Side-chain changes in a minibinder against a bacterial polymer-forming cytoskeletal protein

The binder covered a largely hydrophobic surface of strands and loops on its target, a bacterial polymer-forming cytoskeletal protein. Methionine, valine and phenylalanine side chains lay there alongside a few polar and positively charged ones. All structures and outcomes reported here were predicted by a structural model and, though plausible, were never checked by experiment.

Target sequence: MIDGTYKIQMDSPVGAKEGTAVLITSGEKLTGSLTAMGVQIDIENGKVTDNSFTFGGKLESFVGPVIFAVGGSVEGDTIQGIAHIANRDFVFTGTRE

Starting binder, 63 residues: SKEEEIEAVEYKIFILEVLIDEIEDEIKEMGGEESEEKKEKERKLKIYKIMKEILEEILEELN

Structure prediction before any mutation:
């Protein structure tokens, strides 16, 4: 079961950051939102296979949108994965609330 | 609030860090040959690094 609200941790250039991910599945489609550092982003092109998922999104910035992509999986109440932003990868983990 | 100011500065630094890495990779992929495109990327990289340094100083003042 991927559906849920997760408290996420991710190491970043500005220290470890927390965020919230709301994941909603319908068939093989994944929707929802991400909130971190005072910014909320809608999930785009989300896909689910078994307990694994991928999705994309856009970070608003002073140079326009910065596109990112995420891949990960859920095991029980634990979520883990990698966010690819520009040319960098960031590992995240979290737990279902 | 002060917390909101810190988060806003941190977000800008985060964005600059990922953009700096991207531009550095692009310059590396272009090799050692001079070109107008490479010169433009090098100018942009210099500007982003200066902006990041200023924001890091602001962040230290806020903490």
């Amino acid at each position: 079961m991927i559906d849920g609200t997760y408290k996420i941790q991710m190491d970043s250039p500005v220290g470890a950051k927390e965020g919230t991910a709301v994941l909603i599945t319908s068939g093989e489609k994944l929707t929802g939102s991400l909130t971190a550092m005072g910014v909320q982003i809608d999930i785009e092109n989300g896909k689910v296979t078994d307990n694994s998922f991928t999705f994309g999104g856009k970070l608003e910035s002073f140079v326009g949108p910065v596109i990112f992509a995420v891949g990960g999986s859920v095991e029980g109440d634990t979520i883990q994965g990698i966010a690819h932003i520009a040319n960098r990868d960031f590992v995240f983990t979290g737990t279902r609330e | 609030s002060k917390e909101e100011e810190i988060e806003a500065v941190e977000y800008k630094i985060f964005i600059l860090e990922v953009l700096i890495d991207e531009i550095e990779d692009e310059i590396k992929e272009m090799g050692g040959e001079e070109s107008e495109e490479k010169k433009e990327k090098e100018r942009k990289l210099k500007i982003y690094k200066i902006m990041k340094e200023i924001l890091e100083e602001i962040l230290e003042e806020l903490n």

The binder's first helix made most of the interface, running from target M37 and V14 past F90 to N87 and R88. Its second helix touched the target loop carrying F62 and V63. Each design was made from and compared with the reference, the best binder so far, beginning with this one.

Design 1 combined Y11V and D21E and ranked far lower than the reference. Binder Y11 had rested against target M37, V39 and E60, hydrogen bonding to the backbone of the last, while binder D21 had formed a salt bridge with target R88. The variant could not be placed reliably. Valine may have been too short, but the two changes were not separated.

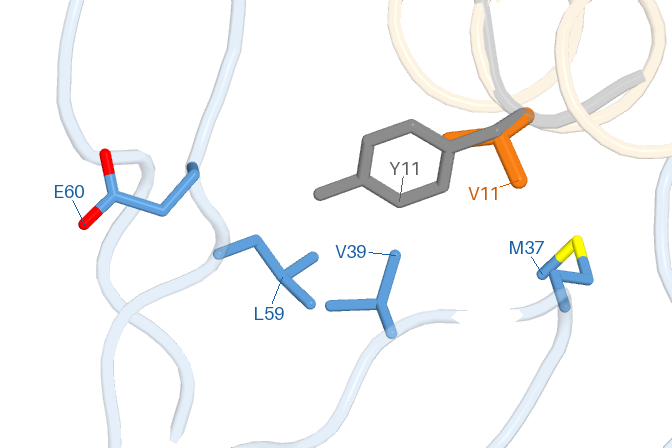
Y11V laid onto the earlier pose near target M37, V39, L59 and E60, with the old side chain gray, the new one orange and target residues blue. Here and below, any dashes link polar atoms that lie close in one sampled model; only those that persist from model to model count as bonds in the text.

With E17D and E22Q, design 2 had higher predicted affinity and became the reference. The shorter binder D17 still touched target P13 but lost the salt bridge to target R88, and binder Q22 kept the glutamate's contacts with target A86 and N87. Removing a charge beside that loop may have helped, although the contacts did not explain the gain.

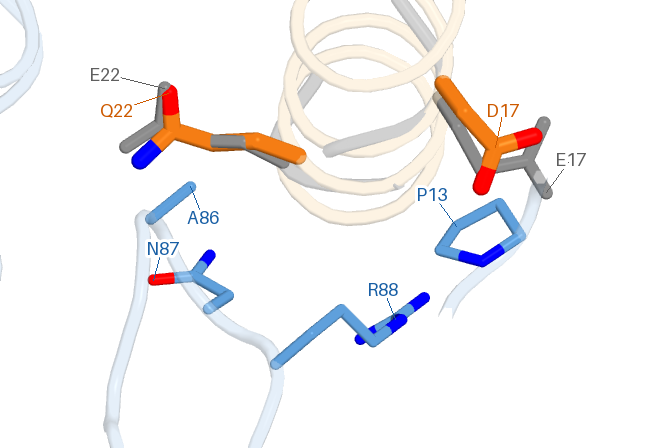
E22Q and E17D with target P13, A86, N87 and R88.

Design 3 carried I15V, which left predicted binding about unchanged, and the reference stayed. Isoleucine had reached target L59, S61 and V66, whereas valine reached only S61. Binder L19, one helical turn along, picked up target V66, perhaps compensating.

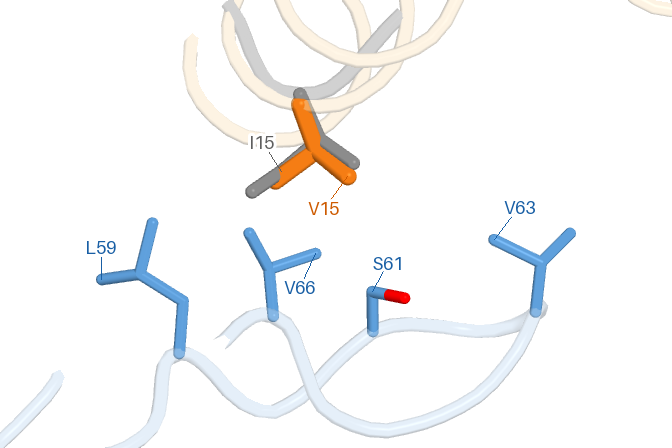
I15V with target L59, S61, V63 and V66.

Y11I, I13M, V18M and Y48M made up design 4, which scored far below the reference. Besides the contacts of binder Y11, the changes involved those of I13 with target V14, V18 with target A86 and F90, and Y48 with target V63. No dependable pose emerged. All the replacements were hydrophobic, suggesting that shape mattered too.

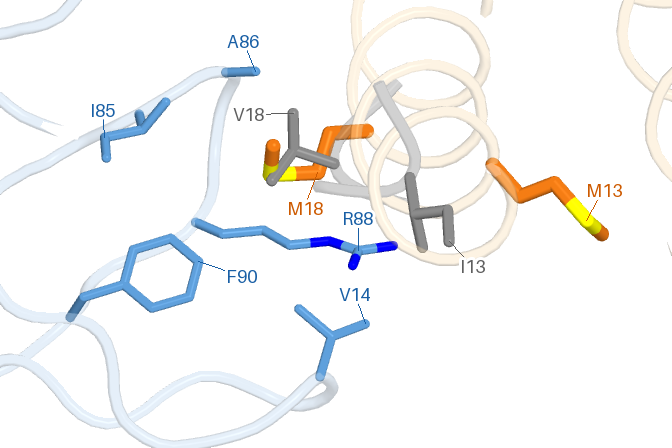
V18M and I13M with target V14, I85, A86, R88 and F90.

Design 5 introduced Y11M, I15V, L55F and E60A into the binder and ranked higher, so all four were carried forward. Binder M11 lay against target M37 and L59, giving up the tyrosine's hydrogen bond, and V15 again touched only target S61. On the second helix, F55 reached target F62 where leucine had made no lasting contact, while binder position 60 stayed off the interface. Binder F14 also gained target M10, and binder D25 a hydrogen bond to target N87. A flexible methionine and a new aromatic pairing were plausible contributors, but neither was isolated.

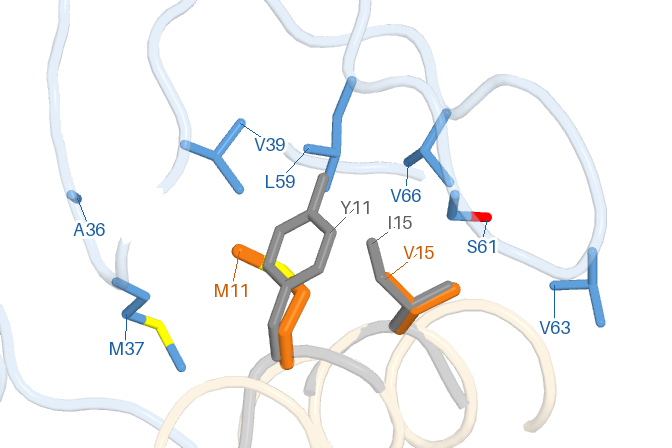
Y11M and I15V with target M37, V39, L59, S61 and V66.

In design 6, M11S, D25G and Y48E greatly reduced predicted binding. Binder S11 lost the methionine's packing against target M37 and L59, and G25, a poor helix former, lost the hydrogen bond to target N87. The binder adopted a different pose, in which position 48 left target V63 and hydrogen bonded to target S61 and the F62 backbone. These polar contacts apparently did not make up for the losses.

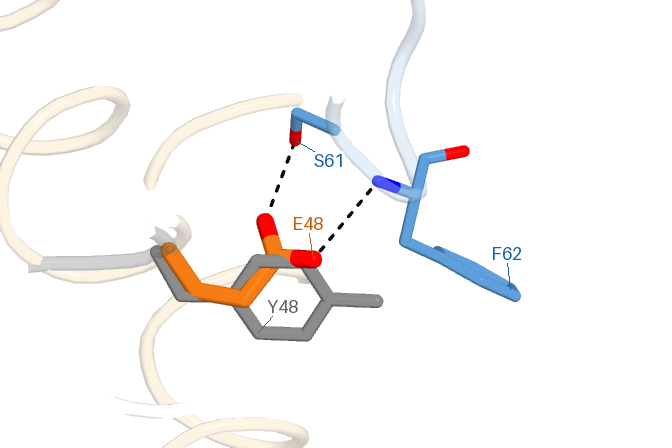
Y48E near target S61 and F62, with the old binder laid onto the new pose.

Design 7 paired M11A with V15Y and was predicted to be severely damaging. Binder M11 had covered target M37 and L59, and V15 had sat against target S61; the variant's placement was uncertain. Alanine probably offered too little surface, tyrosine may have crowded the loop, or both.

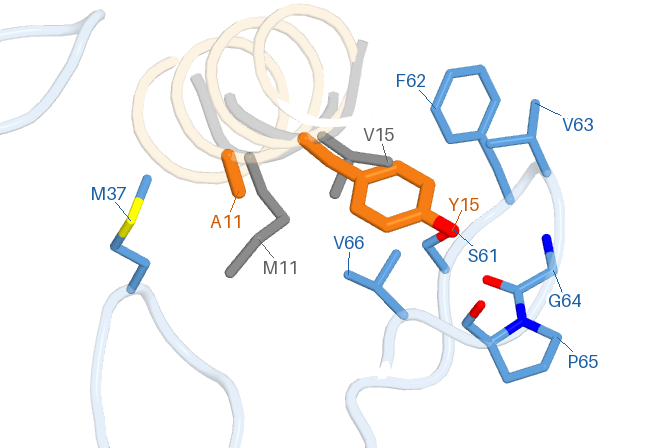
V15Y and M11A laid onto the earlier pose, with target M37 and the stretch from S61 to V66.

Design 8, with K12V and V18R, had much lower predicted affinity. Binder K12 had leaned on target F62, and V18 on target A86 and F90. The model found no convincing arrangement for the variant. Burying a long, charged arginine in a small hydrophobic site was a likely cost, though K12V may have contributed.

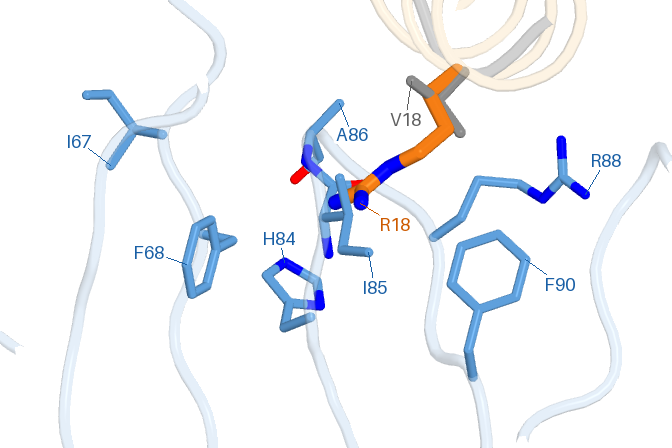
V18R laid onto the earlier pose, with target residues including I85, A86, R88 and F90.

The single change I47R put design 9 above the reference, and it was kept. Neither residue at this second-helix position made a persistent target contact, and the hydrogen bond from binder D25 to target N87 disappeared. The contacts therefore did not explain the improvement.

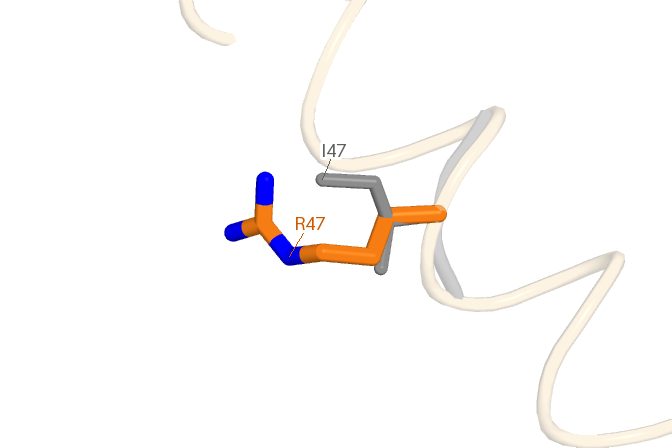
I47R on the binder, with no target residue near enough to draw.

Design 10 brought together E7K, K12H, D21P and Q22S and ranked far lower. Binder K7 and H12 still touched target M37 and F62, respectively, and S22 hydrogen bonded to the backbone of target A86 but left N87. Binder P21 stayed against target R88 without the salt bridge. Packing shifted along the helix: binder F14 exchanged target P13 and F90 for M37, and binder E10 lost target V14, although binder V15 and V18 gained target F62 and I85, respectively. Proline may have distorted the helix as well as removing a charge pair.

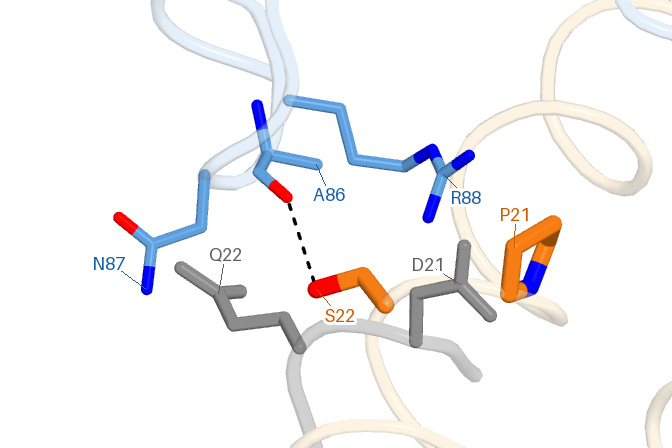
Q22S and D21P with target A86, N87 and R88.

E7F alone, in design 11, sharply reduced predicted binding. The ring kept the glutamate's contact with target M37 and added target A36, but binder M11 lost its own contact with M37. The bulky newcomer seemed to compete with a more useful interaction one turn away.

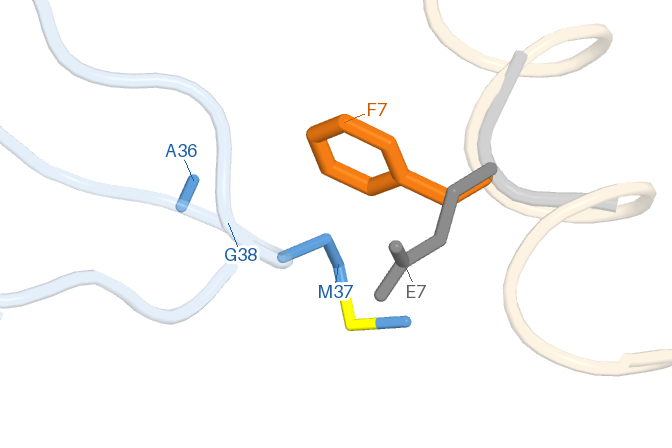
E7F with target A36, M37 and G38.

Design 12 contained K12W, F14S, Q22L and M51L and scored far below the reference. Binder F14 had nestled among target M10, P13, I85 and F90, binder K12 and M51 had both met target F62, and Q22 had lain against target A86 and N87. The new contacts could not be modelled with confidence. Losing the central ring was a likely cause, though not an isolated one.

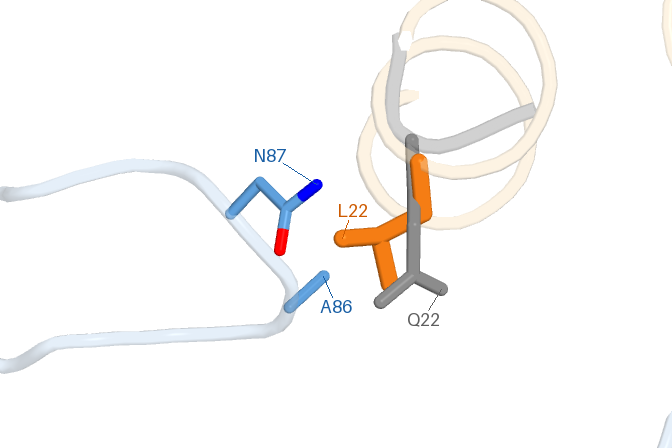
Q22L laid onto the earlier pose, with target A86 and N87.

Design 13 changed only K12Y, and its predicted affinity was much lower. Tyrosine touched target F62 just as lysine had, so the contacts left the drop unexplained. An aromatic neighbour for that phenylalanine was evidently no guarantee of a gain.

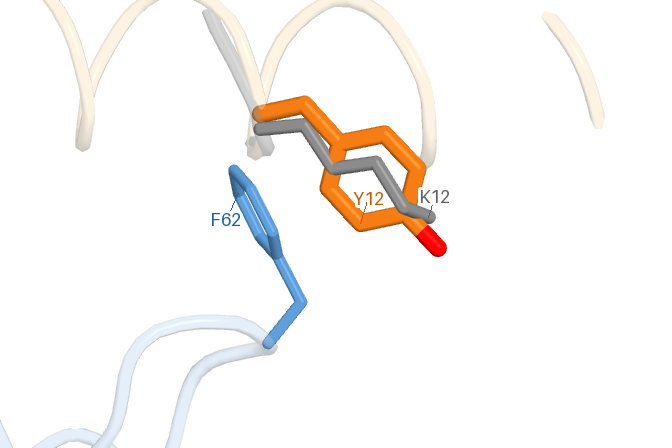
K12Y with target F62.

Together, I13L and F14Y were predicted to be very damaging in design 14. Binder I13 had touched target V14, and F14 had filled the site formed by target M10, P13, I85 and F90. No trustworthy pose was obtained. Tyrosine's hydroxyl may have been hard to accommodate among those nonpolar groups, but this design alone could not separate the changes.

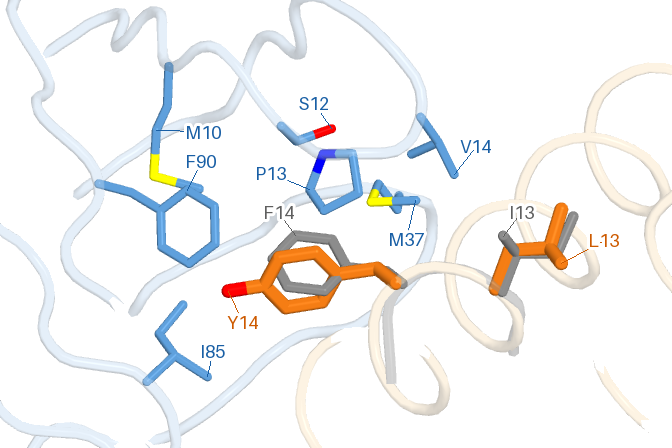
F14Y and I13L laid onto the earlier pose, with target M10, P13, V14, I85 and F90.

Design 15 made E40R, Y48F and I50K on the second helix and improved predicted binding, becoming the reference. Binder F48 kept the tyrosine's contact with target V63, while positions 40 and 50 stayed clear of the target. Binder V15 gained target V66, and D25 recovered its hydrogen bond to target N87. Dropping a hydroxyl beside a valine or adding positive charge to an acidic binder could have helped.

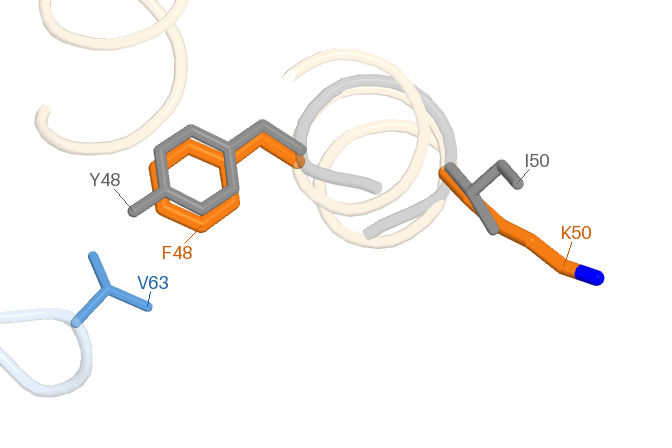
Y48F and I50K with target V63.

Design 16 took I13L by itself and ranked lower. Leucine only grazed target V14, binder F14 lost target M10, and binder M51 lost target F62. Isoleucine's shape thus appeared to help seat the binder. The drop was smaller than in design 14, suggesting that F14Y had added harm there, although the references differed.

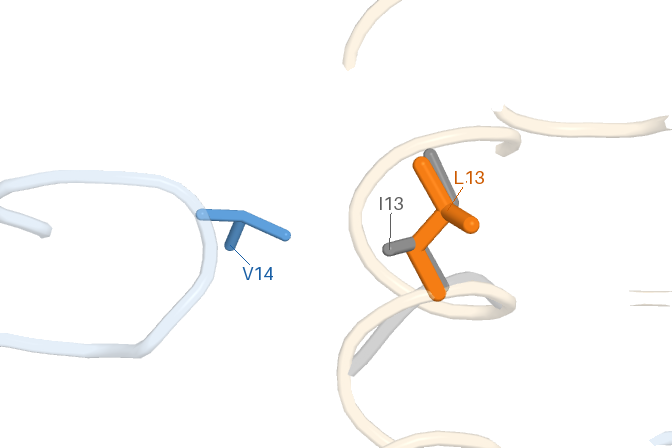
I13L with target V14.

K2R and F48Y, in design 17, were predicted to be tolerated, with no clear gain, and were not kept. Binder position 2 remained off the interface, and Y48 still met target V63. Binder V15 lost target V66 and binder Q22 lost a hydrogen bond to target N87, at little apparent cost.

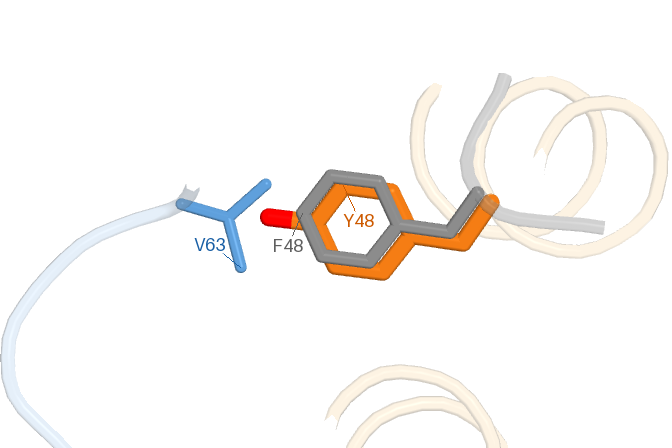
F48Y with target V63.

Design 18 combined F14W, V15E and Q22S and scored far below the reference. Binder F14 had fitted among target M10, S12, P13, I85 and F90, V15 had touched target S61 and V66, and Q22 had hydrogen bonded to target N87. The variant had no reliable placement. An oversized ring, a charge beside hydrophobic surface and a shortened polar side chain were all possible causes.

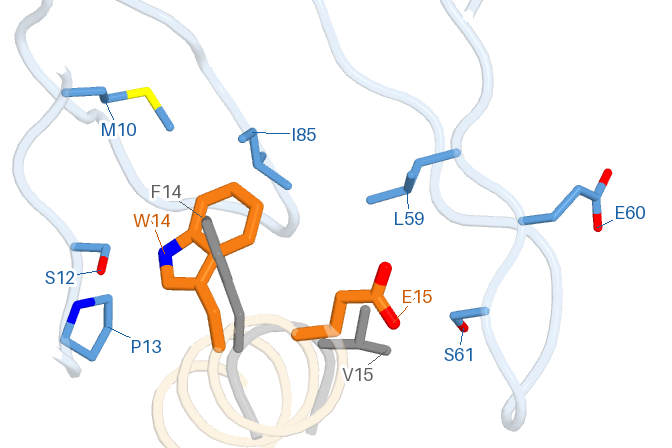
F14W and V15E with target M10, S12, P13, L59, S61 and I85.

With F48Y alone, design 19 ranked about level with the reference, which was retained. As in design 17, contact with target V63 persisted, while binder V15 lost target V66 and Q22 its hydrogen bond to target N87. K2R therefore seemed neutral, and the gain in design 15 probably owed more to E40R, I50K or both than to Y48F.

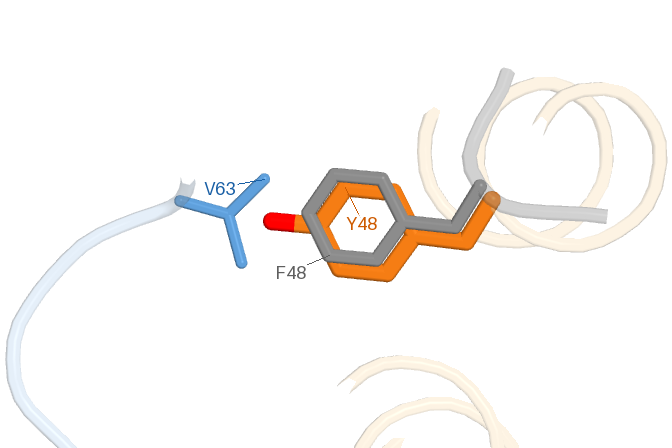
F48Y beside target V63.

Design 15 was the best overall, ranking far higher than the start, with a confidently predicted interface. It carried Y11M, I15V, E17D, E22Q, E40R, I47R, Y48F, I50K, L55F and E60A.

Final binder: SKEEEIEAVEMKIFVLDVLIDQIEDEIKEMGGEESEEKKRKERKLKRFKKMKEIFEEILAELN

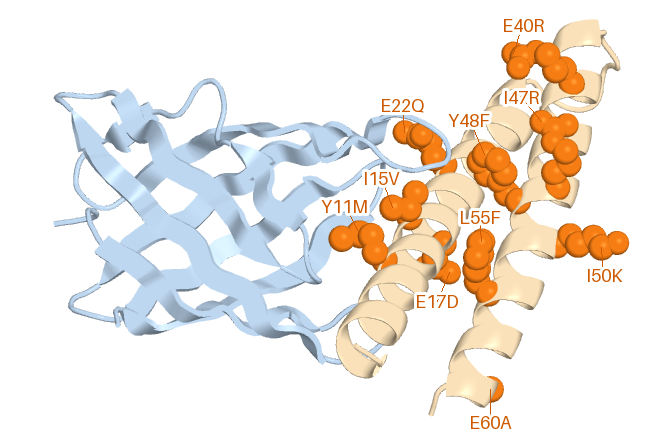
The whole final complex, with the target pale blue, the binder pale orange and side chains that differ from the start as orange spheres.

The predictions favored a helix with a closely fitted hydrophobic face. At its centre, binder F14 sat among target M10, P13, I85 and F90. Around it were isoleucine at 13 against target V14, valine at 18 against target A86 and F90, valine or isoleucine at 15 near target S61, and L19 against target V66. Binder position 11 appeared to need reach toward target M37 and V39, as methionine or tyrosine supplied. Target F62 was surrounded by binder K12, L16, M51 and F55, and either phenylalanine or tyrosine at binder position 48 suited target V63.

At the edges, the favored design used polar partners: binder E10 paired with target K17, binder D17 and D21 both formed salt bridges with target R88 in the final model, and binder Q22 and D25 hydrogen bonded to target N87. Basic residues on the second helix, away from the target, accompanied gains that the contacts did not explain. The predictions argued most directly against phenylalanine at binder position 7, tyrosine at 12 and leucine at 13. Less certainly, because those changes came in combinations, they disfavored small or beta-branched residues at 11, replacing F14, bulky or charged residues at 15 and 18, and proline within the binding helix.